The chemical problem at this site on the Clostridium PTS system IIA component (L-Asc family) is that greasy side chains lie among charged ones, across both helices and loops. A binder has to cover the nonpolar surface without burying charges that have no partner.

Target sequence: MIEKIINKDVVEVNVEVENWEGAVKAAGDILVKNNKVKETYIEAMIDTVKAIGPYIVMAPGIAMPHARPECGVIDGGISIITLKEPVNFGNKEFDPVKLIFALCAKESESHIELLKDLSVILDDDKVIEKCSNIKTKDELIEILLESYKNNK

Starting minibinder, 66 residues: MNLEEYYKIPKEKLEKAYEEIKELGDPELIEKFEKAMKSKGKYIVFFIGFFLFENPTEFVIKFLRN

All structures here are computed, and every gain, loss or tie in binding is a prediction rather than a measurement. Each variant is built on and compared with the parent, meaning the best design up to that point.

## L52M

Binder L52, on helix 3, rests against target H66. The L52M variant is predicted to associate with the target more readily than the parent, and becomes the new parent.

Methionine keeps H66, reaches target C104 and A105, and adds a backbone hydrogen bond with R68. Its longer, unbranched chain probably follows this surface more closely than leucine can.

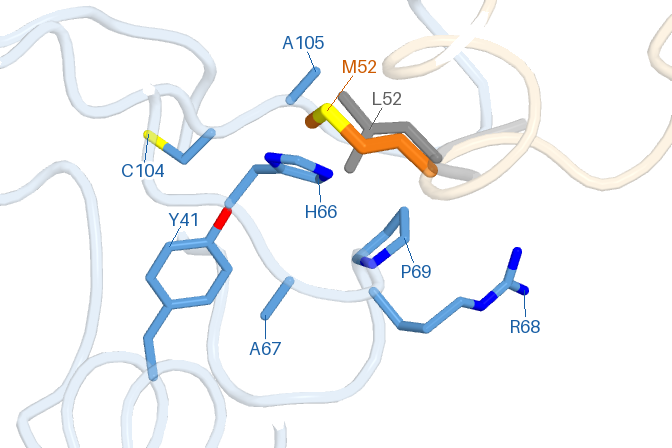
L52M near target H66, R68, C104 and A105, with the old side chain gray, the new one orange and target residues blue. Only one of the repeated predictions is pictured each time, with dashes for its possible hydrogen bonds; the text follows the consensus of the predictions, so the two can differ.

## K40P/K42Q/N66Q

On binder helix 3, K40 forms a salt bridge with target D125 and a backbone hydrogen bond with D123, while K42 grazes S119. The binder's last residue, N66, touches target I112 and has a backbone hydrogen bond with K116. This mutant should bind more avidly than the parent, so all three substitutions carry forward.

P40 gives up the lysine's polar bonds, and Q42 stays peripheral. Q66 lies against target I112, E113 and K116 and hydrogen bonds to the E109 backbone. Glutamine's reach may help, as may proline near the start of a helix, but the contributions can't be separated.

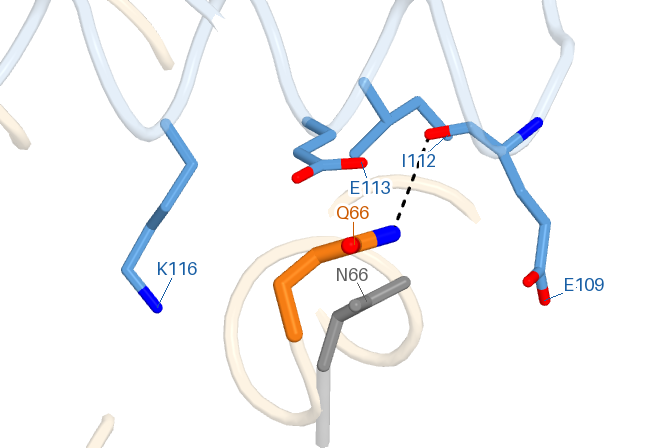
N66Q beside target E109, I112, E113 and K116.

## F53G

Binder F53, in the loop after helix 3, covers target A105, K106, E107 and L115. The computed effect of F53G is a large reduction in binding.

Glycine only skims target R68 and S108, and binder Q66 loses its bond to E109. Removing the ring probably uncovers nonpolar surface and loosens the loop as well.

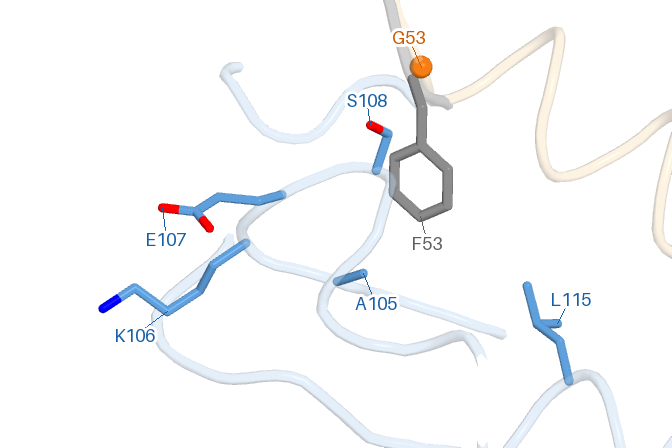
F53G with target A105, K106, E107, S108 and L115.

## Y6M/I44F/L64E

Binder Y6 on helix 1 contacts target I52 and Y55, binder I44 on helix 3 contacts M58 and L122, and binder L64 on helix 4 just brushes K116. In short, the prediction for this variant is much worse.

The modelling finds no reliable binding arrangement. A ring at 44 might crowd the interface, or a charge at 64 might disturb the fold, but no single substitution can be blamed.

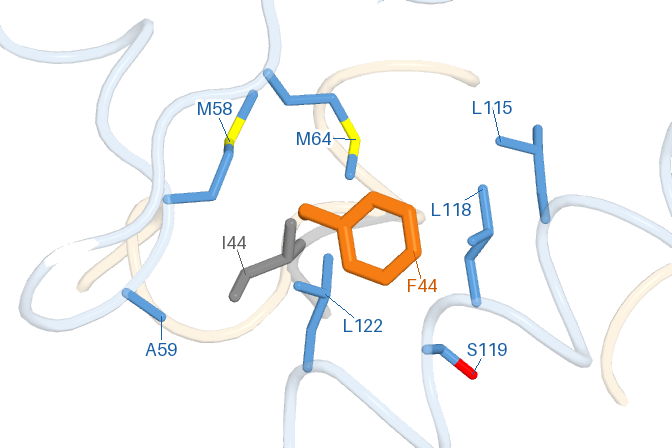
I44F among target M58, M64, L115, L118 and L122.

## E58L

Binder E58, on helix 4, sits close to another negative charge, target E107. For E58L, predicted binding deteriorates.

Leucine removes that apparent repulsion but finds no lasting target contact. The contacts don't explain the loss, though an exposed helix position may simply favor a polar residue.

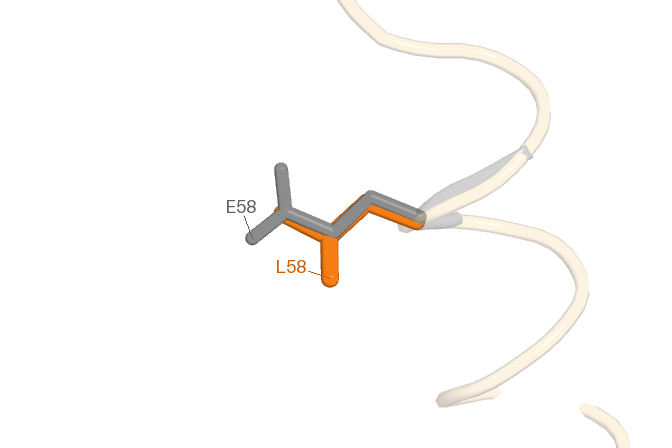
E58L, with no target residue near enough to draw.

## F51R

Binder F51, on helix 3, nestles among target T48, Y55, H66, A67 and R68, with a backbone hydrogen bond to R68. Modelled binding falls sharply after F51R.

Arginine keeps the hydrogen bond, but its packing shrinks to target I52 and H66. A flexible, charged chain is probably a poor replacement for a flat ring, especially beside the positive R68.

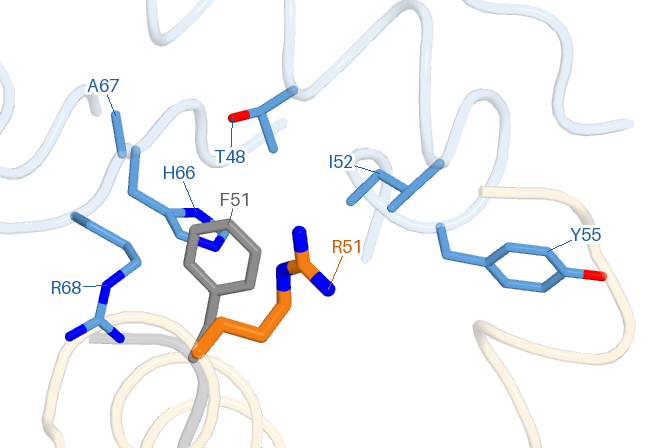
F51R with target T48, I52, Y55, H66, A67 and R68.

## Y6L

Binder Y6 lies across target I52 and Y55, and this time it changes alone. The Y6L variant is expected to associate less readily than the parent.

Leucine holds on to I52 but loses Y55. That suggests greasiness isn't enough here, and that the ring's size or flat face matters.

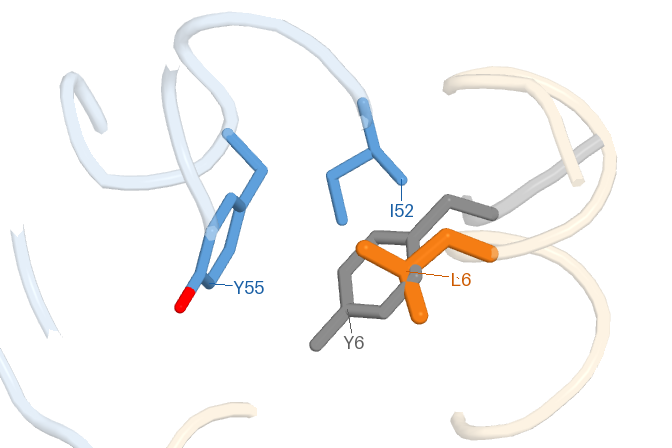
Y6L next to target I52 and Y55.

## G41Y

Binder G41, early in helix 3, makes a backbone hydrogen bond with target D123. The G41Y mutant should bind far less avidly than the parent.

No trustworthy bound structure emerges. Glycine likely lets the helix approach the target closely enough to make that bond, leaving no room for a tyrosine ring.

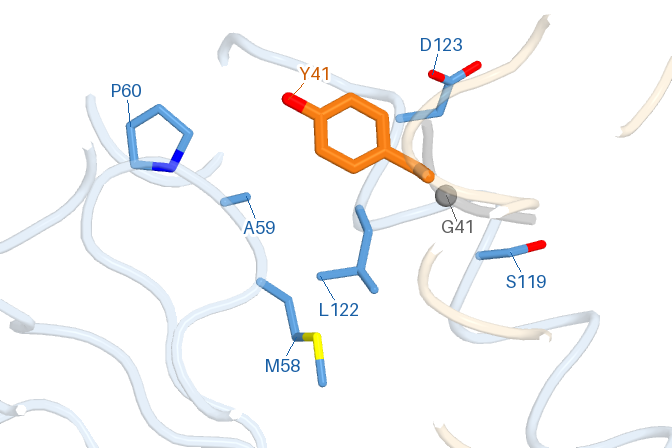
G41Y near target M58, S119, L122 and D123.

## S39F/F53K/F59L

Binder loop residue S39 hydrogen bonds to target D123, and binder F53 covers A105, K106, E107 and L115. Binder F59, on helix 4, leans on target I112 and L115. The predicted effect of changing all three is a steep drop in binding.

This variant can't be placed on the target with any certainty. Losing the ring at 53 would fit the F53G result, but a hydrogen-bonding hydroxyl and another interface ring disappear too, so the cause stays open.

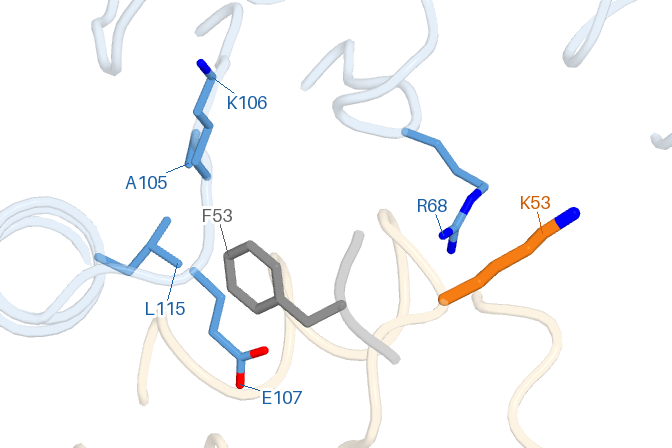
F53K near target A105, K106, E107 and L115, with the variant superimposed on the parent's pose.

## F51W

Here binder F51, which spans target T48, Y55 and H66 through R68, becomes a larger aromatic. In a word, the predicted result is worse.

Like arginine, tryptophan packs only against target I52 and H66, and it also lacks the bond to R68. The penalty is smaller than arginine's, so aromatic character may count for something, but this spot seems shaped for phenylalanine.

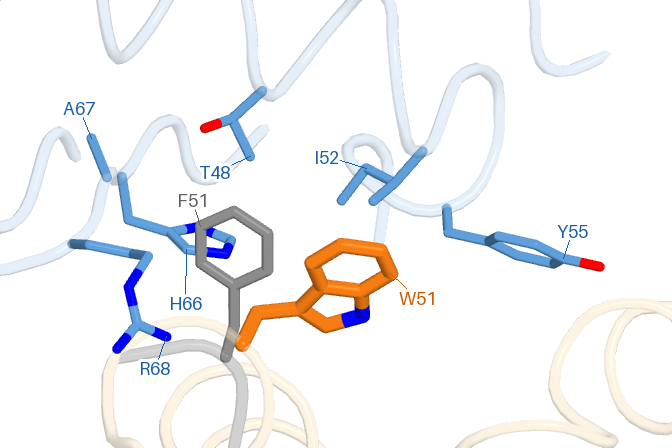
F51W with target T48, I52, Y55, H66, A67 and R68.

## F63V

Binder F63, on helix 4, sits against target I112 and K116, with a backbone hydrogen bond to the latter. For F63V, binding probably deteriorates a great deal, going by the computation.

Valine still touches both residues, but the hydrogen bond goes, as does the one from binder Q66 to target E109. A small, beta-branched side chain likely covers less surface and supports the helix less well.

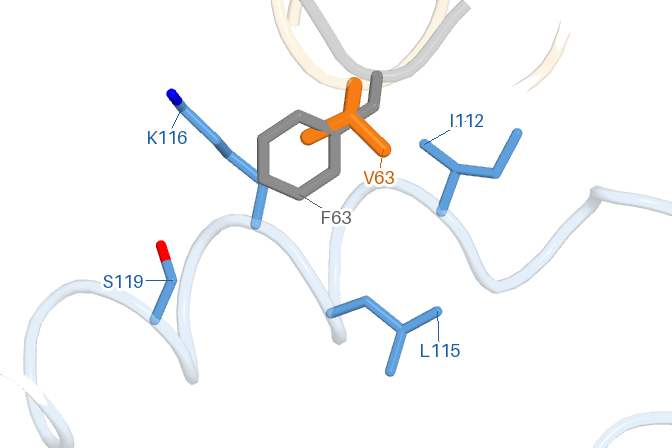
F63V facing target I112, L115, K116 and S119.

## F63W

The same binder F63, lying on target I112 and K116, now grows into tryptophan. Predicted binding declines severely.

Tryptophan keeps the old contacts and adds target L115 and S119, while binder Q66 slips off I112. The contacts alone don't account for so large a loss. Taken with F63V, it suggests that this position needs a close match in size and shape.

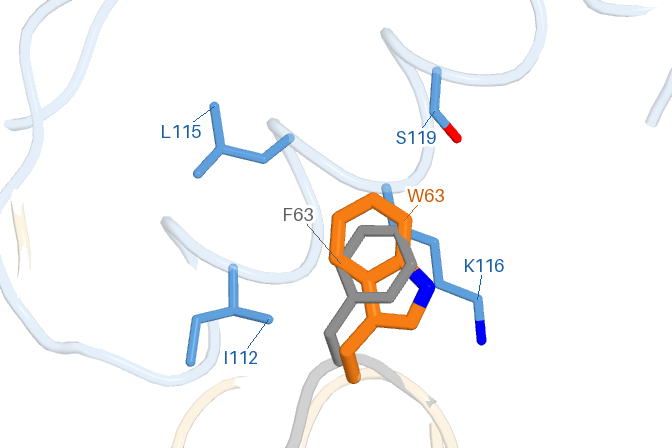
F63W facing target I112, L115, K116 and S119.

## V45I

Binder V45, on helix 3, touches target L115 and S119. The V45I variant is modelled as associating more readily than the parent, and takes its place.

Isoleucine extends to target L118 and L122, and binder M52 picks up L103. The extra carbon probably fills spare room along the target's leucine-rich helix. The gain comes even though binder Q66 loses its bond to the E109 backbone.

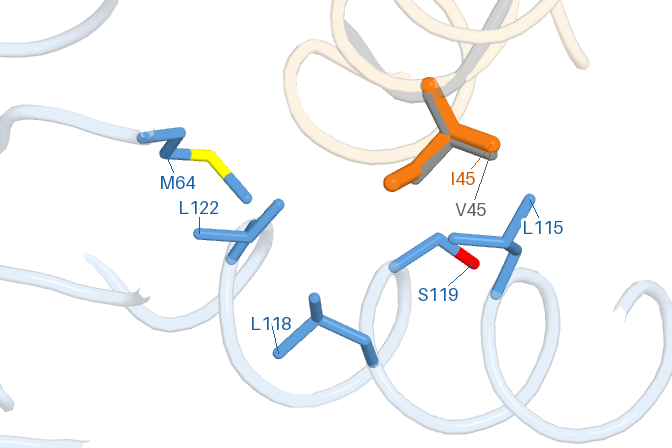
V45I among target M64, L115, L118, S119 and L122.

## I48L/E54Q/F59M

Binder I48, on helix 3, fits against target M58, M64, H66 and L103. Binder loop residue E54 forms a salt bridge with target R68, and binder F59 contacts I112 and L115. This mutant should bind much less avidly than the parent.

L48 no longer reaches L103, Q54 trades the salt bridge for contact with E107, and M59 hardly meets I112. Binder F51 and F53 lose contacts too. These conservative-looking swaps may add up to a looser interface, though their shares are unknown.

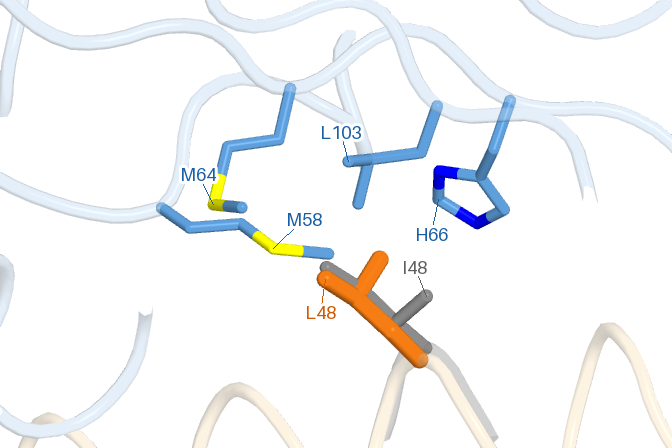
I48L with target M58, M64, H66 and L103.

## K38N

Binder K38, on helix 2, has no persistent contact with the target. The computed effect of K38N is a reduction in binding.

Asparagine makes no such contact either, but others shift. Binder M1 and L3 lose their interactions with target I52, and binder F51 leaves Y55, while new contacts form with M58, E107 and E109. The effect is presumably indirect, perhaps because asparagine is a poorer helix former.

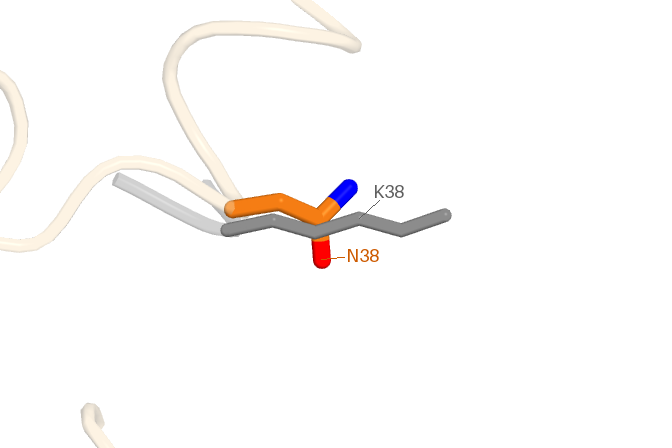
K38N, with no target residue close enough to show.

## E20D

Binder E20, on helix 1, also makes no regular contact with the target. My one word for the E20D prediction is neutral, and the parent stays.

Aspartate keeps the charge and remains clear of the target, which probably explains the tie. The only contact lost is between binder M52 and target L103.

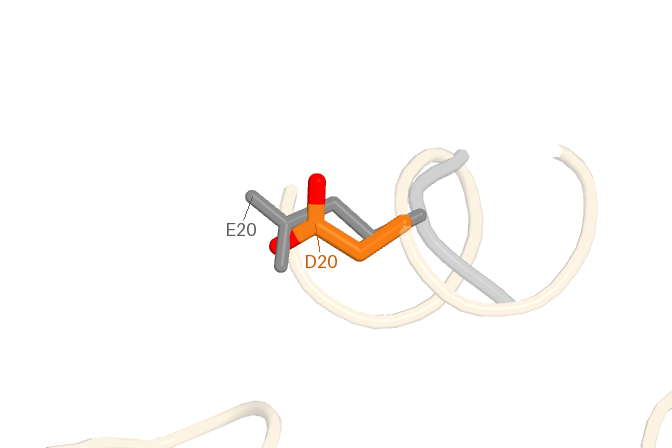
E20D, with no target residue in drawing range.

## What this target wants

The best design overall carries K40P/K42Q/V45I/L52M/N66Q. It is predicted to bind far better than the starting design, with a confidently modelled interface.

Final sequence: MNLEEYYKIPKEKLEKAYEEIKELGDPELIEKFEKAMKSPGQYIIFFIGFFMFENPTEFVIKFLRQ

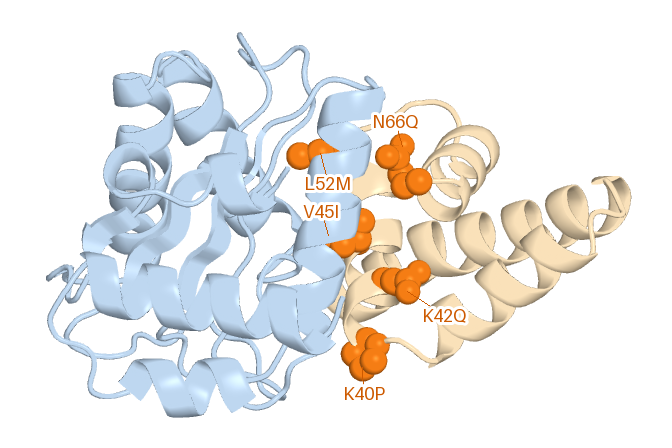
The final complex, with the target pale blue, the binder pale orange and side chains that differ from the start as orange spheres.

The predictions favor a closely fitted nonpolar face on binder helix 3. I44 and I48 cover target M58, I45 reaches the target's L115, L118 and L122, and flexible M52 lies along H66 and L103 to A105. Phenylalanine is preferred over the alternatives tried at binder 51, 53 and 63, and tyrosine over leucine at 6. Binder F59 also looks worth keeping, though it is never changed alone.

Around that face, the modelled interface uses binder S39 and G41 to hydrogen bond with target D123, E54 to pair with R68, and Q66 to cap the far end near E109. The predictions argue against bulk at binder 41, tryptophan or arginine at 51, stripping the ring from 53, and either shrinking or enlarging 63. They also favor leaving binder E58 and K38 as they are, even though neither makes an obviously helpful contact.